An aspartate flanked by two arginines marks one side of a patch of helices and loops on a peptidoglycan-binding domain-containing protein from Streptomyces. That protein is the target here, and the binder is a nanobody.

Target sequence: MSGPAAPAAAPSSASSTSASATGSTPQATSWRTSDTLRSGDSGPEVTELQQRLAEASLYTGPMDGTYSESVEDAVRAFQRDRHVRGDPRGAYGPNTRRALESETQEP

Starting nanobody: QVQLQESGGGLVQPGGSLRLSCAASGDISSAYSNGWYRQSPGKQRELVATILRSGDTLHVYSVKGRFTISRENAKNAWYLQMNSLKPEDTGVYYCHAFFGKGRGSWGQGTQVTVSS

Modelled complex:
């Protein structure tokens, strides 16, 4: 027979009880990269940002995937010059990404 | 595509000045940016300064306070005033105009040599 399927309704806690950190259990959609990149972030999306900023003549630094002060300054200049609204100043949010991707080629 | 021609390069002693000019064959008012790049011996071409459509400028740290980019849209030209030149500023200087999505124009380059 068919018994009632009773999946555990309790919040998941497995990852929060493992290692040393107490945190909320990641949900299936908890994370891929944030919609917004900002100072201190790193990874391949920052590398792509650096390459696009370089194509736009706004960045000339290492393509090291680190959101440095130079990247932040370039993003801020881009937002000001292109009148990008809706993102924090100096952070690469969805509106800034759309604008920059519209004028640069995918690396 | 717009054709670009640099002028104003040459040999100068350390501490001297040069003014580079970039003349465009057509309208530059639609460019997103107008820039100056340089290529030192044995190195890759690097951005030196850029001026944006708004008139805002960016200069790399090594030239801040010494170099000034400027633009005259009515003359389809932009410039790099280079003061307090150092031997490490030696290289070929290229002007560049960015019109978006893979549309860029480069000049042929002008040699700047800073040597005693």
């Amino acid at each position: 027979m068919s018994g009632p399927a009773a999946p555990a309704a309790a919040p998941s806690s497995a990852s929060s009880t493992s290692a040393s950190a107490t945190g909320s259990t990641p949900q299936a959609t908890s994370w891929r990269t944030s919609d917004t990149l900002r100072s201190g972030d790193s990874g391949p999306e920052v590398t792509e940002l650096q390459q696009r900023l370089a194509e736009a003549s706004l960045y000339t630094g290492p393509m090291d995937g680190t959101y440095s002060e130079s990247v932040e300054d370039a993003v801020r200049a881009f937002q000001r010059d292109r009148h990008v609204r809706g993102d924090p100043r100096g952070a690469y949010g969805p509106n800034t990404r759309r604008a920059l991707e519209s004028e640069t080629q995918e690396p | 595509q717009v054709q670009l021609q640099e002028s104003g390069g040459g040999l100068v002693q350390p501490g001297g000045s040069l003014r580079l000019s970039c003349a465009a064959s057509g309208d530059i008012s639609s460019a997103y940016s107008n820039g100056w790049y340089r290529q030192s011996p044995g190195k890759q071409r690097e951005l030196v300064a850029t001026i944006l459509r708004s008139g805002d400028t960016l200069h790399v740290y090594s030239v801040k306070g010494r170099f000034t980019i400027s633009r005259e849209n009515a003359k389809n030209a932009w410039y790099l005033q280079m003061n307090s030149l150092k031997p490490e500023d030696t290289g070929v200087y290229y002007c560049h105009a960015f019109f978006g999505k893979g549309r860029g124009s480069w000049g042929q380059g002008t040699q700047v040599t800073v040597s005693s």

All structures and effects on binding described here come from computation, not experiment. Residues are numbered sequentially along each chain, not by an antibody scheme. Every substitution is in the binder, and each mutant is built from and compared with the incumbent, the best design so far.

Can you tell me whether L52T affects how the nanobody binds the target?

Prediction: It seems to, and binding weakens sharply. In CDR2, L52 rests against target L58 and D81. Threonine adds a hydrogen bond to D81 but no longer reaches target L58. The new bond apparently cannot make up for the lost hydrophobic contact, so the starting design remains the incumbent.

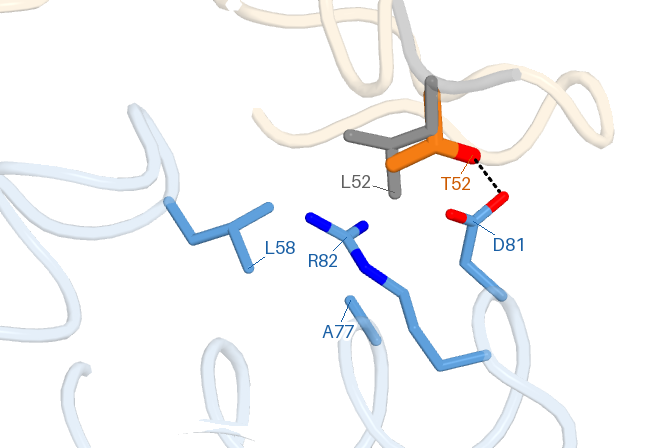
L52T beside target L58, A77, D81 and R82, with the old side chain gray, the new one orange and target residues blue. Throughout, dashed lines are the polar contacts of just the one model drawn; the description keeps to bonds found in a majority of the models.

If the binder carried F98L, would its binding get stronger?

Prediction: No, it would weaken greatly. The CDR3 residue F98 lies against target E55 and A56. With leucine, the complex cannot be modelled reliably, so the new contacts are unknown. A broad, flat ring may cover this surface in a way that a smaller, branched side chain cannot. F98 stays.

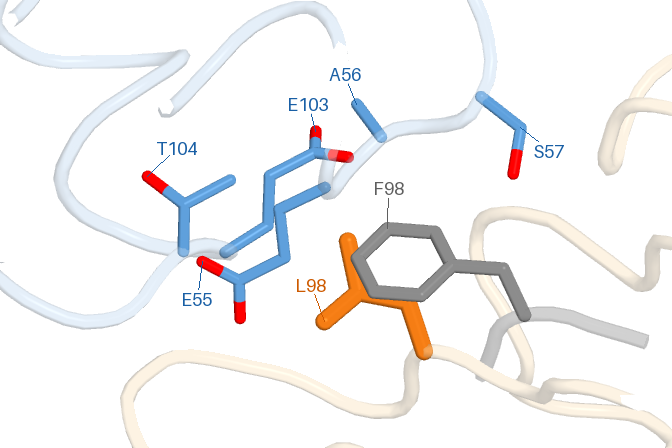
F98L with target E55, A56, S57, E103 and T104.

Does K101G improve binding?

Prediction: No, it makes binding much worse. K101, in CDR3, forms a backbone-to-backbone hydrogen bond with target E103 and lies along E103, T104 and Q105. Glycine keeps the bond but gives up the side-chain contacts, while neighbouring G102 trades its bond to target E55 for one to E103. Lost surface and a floppier loop could both contribute, and the lysine is kept.

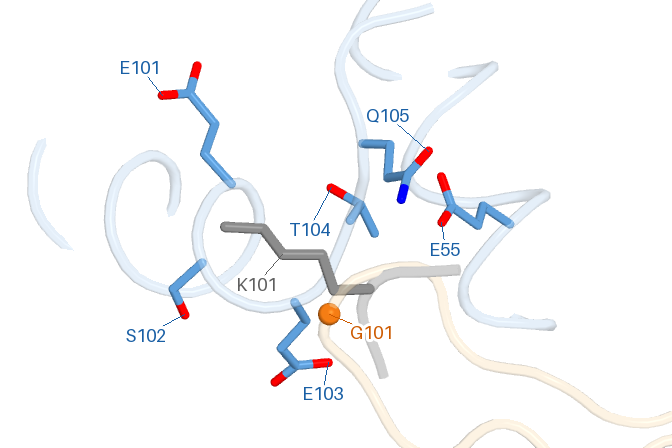
K101G with target E55 and the stretch from E101 to Q105.

Does Y32K affect how the nanobody binds?

Prediction: It seems to, and binding improves. In CDR1, Y32 touches target R82 and E103, and lysine touches the same pair. Binder F98 also gains contact with E103. A positive charge may suit the nearby glutamate, although no salt bridge appears in the model. This mutant becomes the incumbent.

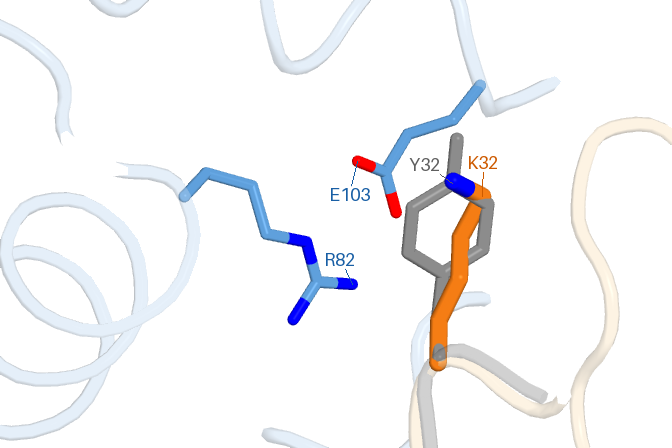
Y32K with target R82 and E103.

With S33G, would binding get stronger?

Prediction: No, it would become far weaker. S33, in CDR1, hydrogen-bonds to the backbone of target A56, whereas glycine makes no lasting contact. Binder K32 picks up a backbone bond to target R82, but this seems a poor replacement for a hydroxyl that fastens the loop to the target's main chain. The substitution is dropped.

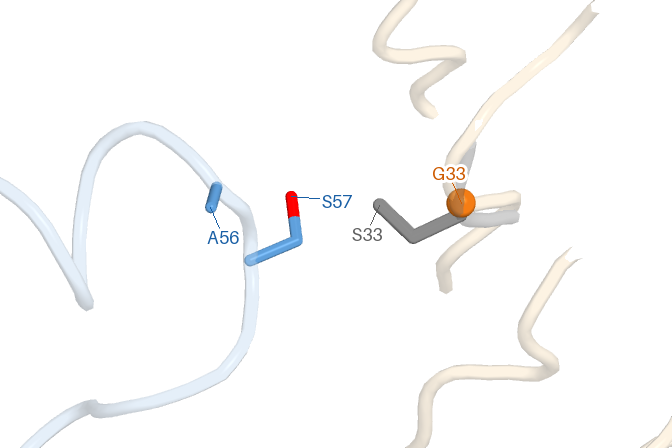
S33G with target A56 and S57.

Does S33T/R53Y improve binding?

Prediction: Yes. Threonine preserves the hydrogen bond to the backbone of target A56 and adds a methyl group. In CDR2, tyrosine bonds to target D81 through its backbone, just as arginine did. Framework residue Y37 also settles against target S57. Neither substitution can be credited separately, and both pass into the new incumbent.

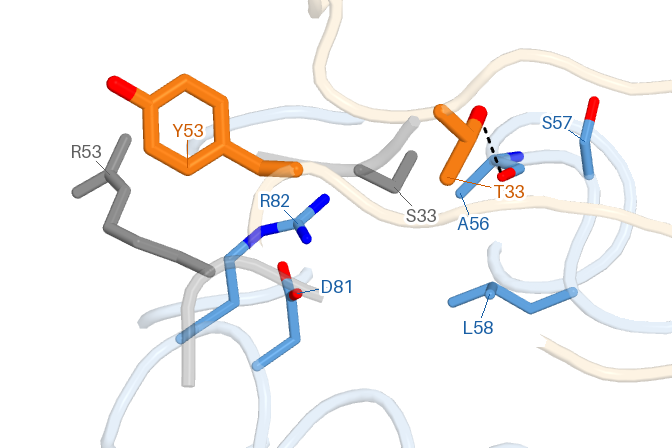
S33T/R53Y with target A56, S57, L58, D81 and R82.

Can you tell me whether L58S affects binding?

Prediction: It seems to, and binding falls steeply. The binder's L58, in CDR2, nestles against the target's own L58 and A77. Serine has no stable contact there, and framework residues Y37 and L47 lose their close fit against target S57. A small polar side chain probably leaves this hydrophobic patch uncovered and loosens its surroundings. The leucine stays.

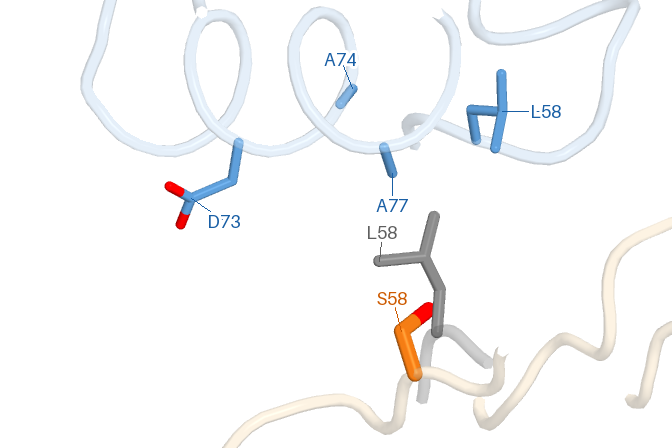
Binder L58S with target L58, D73, A74 and A77.

If the binder carried K32I/K101G, would it hold the target more tightly?

Prediction: No, its hold would be much weaker. Isoleucine at 32 keeps the contact with target E103 and adds R82. Glycine at 101 makes backbone bonds to target E103 and Q105 but has no side chain to lay along that stretch. K101G was already very costly alone, so it could explain the decline, leaving the effect of isoleucine uncertain. Neither is kept.

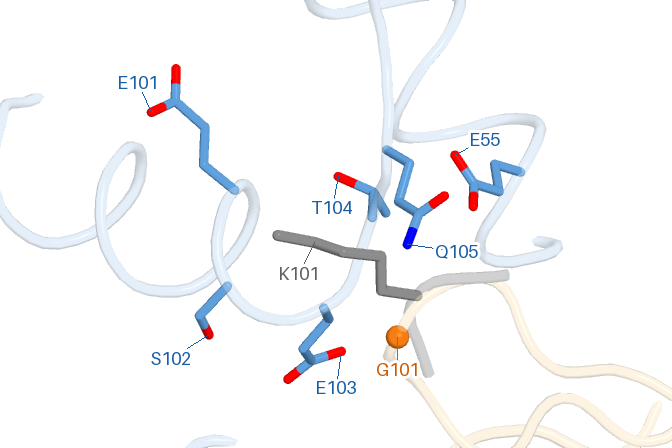
The K101G substitution of this mutant with target E55 and E101 through Q105.

Does Y53H improve binding?

Prediction: No, it is roughly neutral. Histidine makes the same backbone hydrogen bond to target D81 as tyrosine. Since that contact uses the main chain, exchanging one ring for another plausibly matters little. The incumbent keeps Y53.

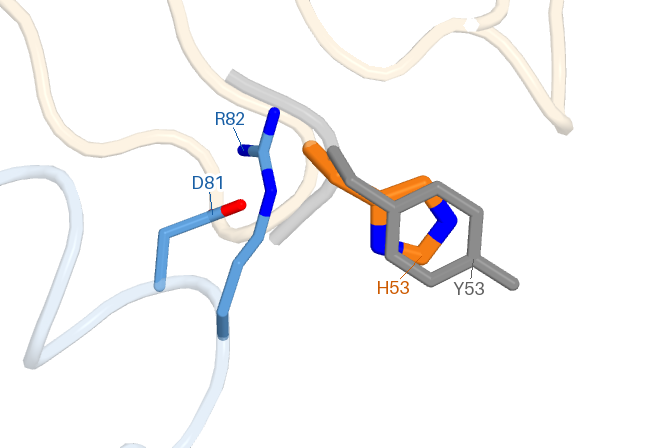
Y53H with target D81 and R82.

Does K32L/L52P affect how the nanobody binds?

Prediction: It seems to, and binding weakens greatly. Leucine at 32 still touches target E103. Proline at 52, however, retains only D81, where leucine also reached target L58 and A77. The nanobody shifts on the target, its Y37 and L47 easing away from target S57 and its L58 from A77. The damage at 52 echoes L52T, though removing the charge at 32 may contribute. The pair is discarded.

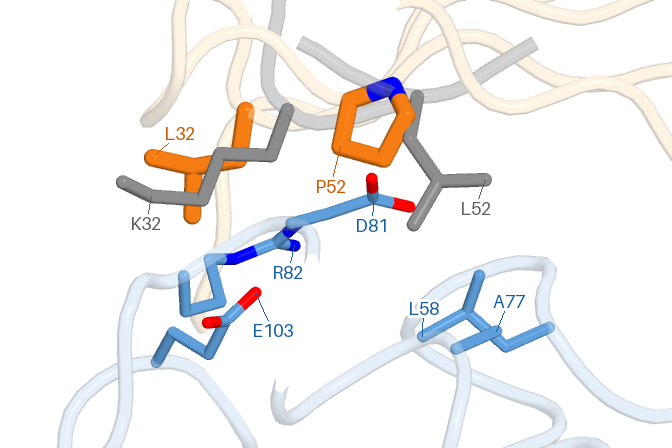
K32L/L52P with target L58, A77, D81, R82 and E103.

With K32E, would binding get stronger?

Prediction: No, it would weaken instead. Lysine lies against target E103. Glutamate forms a salt bridge with target R82, but also brings its negative charge close to that of E103. Repulsion seems to outweigh the new bridge, which fits the earlier gain from lysine. K32 remains.

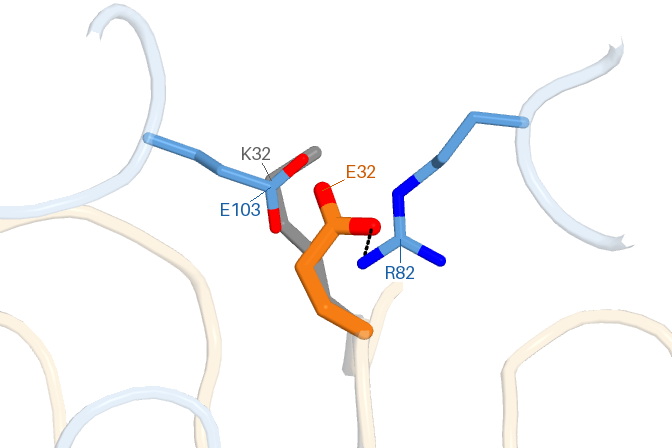
K32E with target R82 and E103.

Does G102Q improve binding?

Prediction: No, binding is about the same. In this comparison, glycine and glutamine at this CDR3 position both just graze target E55 and Q105. There appears to be room for a side chain but little for it to grip. The incumbent is unchanged.

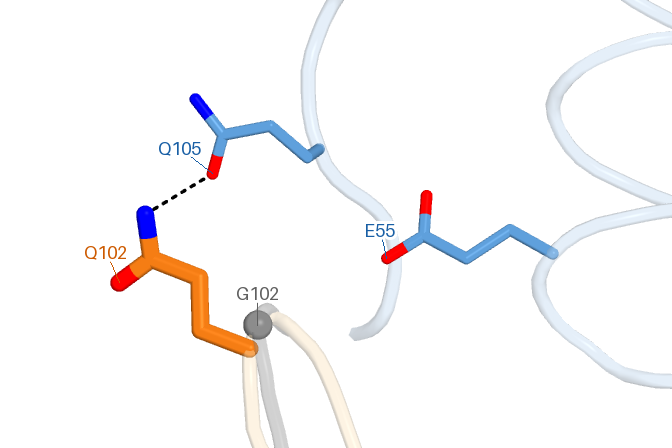
G102Q with target E55 and Q105.

Can you tell me whether G55R/F98K affects binding?

Prediction: It seems to, and binding becomes far weaker. Arginine at 55, in CDR2, only brushes target D81, as glycine did. Lysine at 98 still meets target E55 and A56. Some contacts form elsewhere, but binder T33 loses its bond to target A56, K32 leaves E103, and Y37 fits less closely against S57. Losing the ring is a plausible cause, given F98L, although G55R cannot be ruled out. Neither is carried forward.

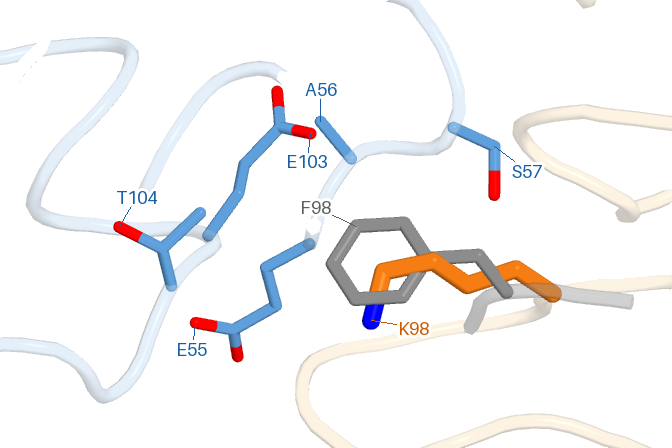
The F98K substitution of this mutant with target E55, A56, S57, E103 and T104.

If the binder carried T50A, would its binding get stronger?

Prediction: Yes, it would. T50, in CDR2, sits against target S57 and hydrogen-bonds to its backbone, while alanine makes only glancing contact with target S57 and L58. Around it, binder T33 now meets S57, Y37 reaches target T60, and S54 exchanges a bond to the side chain of target D81 for one to its backbone. The smaller residue may let its neighbours seat better, more than repaying the lost bond. This mutant becomes the incumbent.

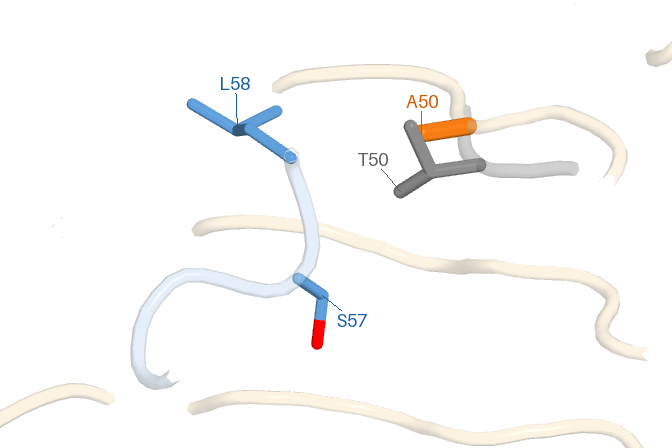
T50A with target S57 and L58.

Does T33V/L52E improve binding?

Prediction: No, it makes binding much worse. In the incumbent, T33 bonds to the backbone of target A56 and touches S57, while L52 fits against target L58, A77 and D81. The mutant yields no trustworthy arrangement, so any explanation is tentative. Valine lacks the hydroxyl, and glutamate would put a negative charge beside a hydrophobic patch and an aspartate. Either could be responsible, and both are dropped.

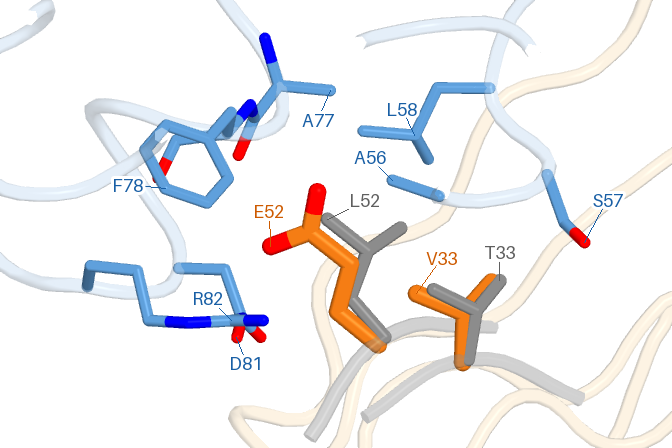
T33V/L52E laid onto the incumbent's pose, with target A56, S57, L58, A77, F78, D81 and R82.

Does F98W affect how the nanobody binds?

Prediction: It doesn't appear to. Tryptophan keeps phenylalanine's contacts with target E55 and A56, extends to E103 and T104, and hydrogen-bonds to the backbone of E55. Meanwhile, binder K101 loses touch with target S102. A larger aromatic ring seems acceptable, but the contacts do not make clear why its extra reach brings no gain. F98 is retained.

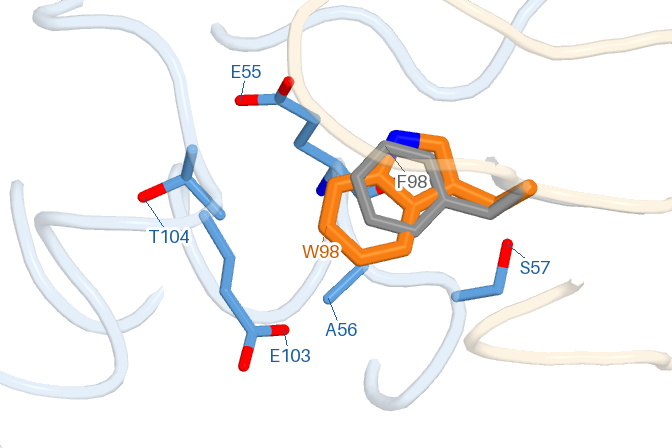
F98W with target E55, A56, S57, E103 and T104, the old binder laid onto the new pose.

With Y53R/K101L, would binding get stronger?

Prediction: No, it would weaken sharply. Arginine at 53 keeps the backbone bond to target D81. Leucine at 101 keeps its bond and contact with target E103 but misses S102 and T104, which lysine reaches. Binder Y37 also leaves target T60, and G55 loses its backbone bond to D81. As with K101G, the lysine's reach or charge may be missed, but undoing R53Y could share the blame. The incumbent stands.

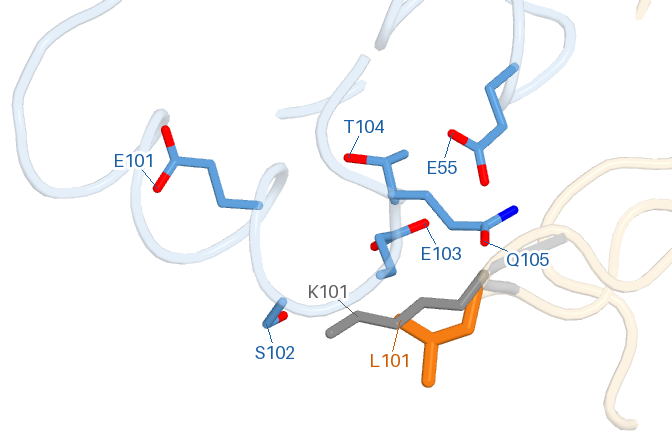
The K101L substitution of this mutant with target E55 and E101 through Q105.

The best design overall carries Y32K/S33T/T50A/R53Y. It is predicted to bind far better than the starting nanobody, and its interface is modelled with confidence.

Final nanobody: QVQLQESGGGLVQPGGSLRLSCAASGDISSAKTNGWYRQSPGKQRELVAAILYSGDTLHVYSVKGRFTISRENAKNAWYLQMNSLKPEDTGVYYCHAFFGKGRGSWGQGTQVTVSS

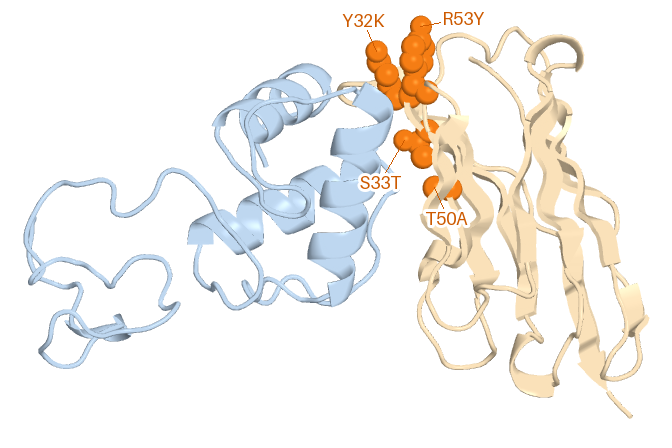
The whole final complex, with the target pale blue, the binder pale orange and the side chains that differ from the start as orange spheres.

What does this target want from a binder?

The predictions favor leucines at binder positions 52 and 58 to cover target L58 and A77, and an aromatic ring at 98 over target E55 and A56. They favor a small hydroxyl-bearing residue at 33 to bond with the backbone of target A56, and lysines at 32 and 101 beside target E103. At 50, alanine does better than threonine.

In the final model, the backbone of binder residues 53 to 56 holds target D81, while binder Y37, L47 and H96 gather around target S57. Most of these were never varied alone. Histidine at 53 and glutamine at 102 are tolerated without benefit.

The predictions argue against small polar replacements for the two leucines, a non-aromatic residue at 98, glycine at 33 or 101, and a negative charge at 32. On this surface, an added hydrogen bond or salt bridge does not appear to pay when it costs hydrophobic contact or brings like charges together.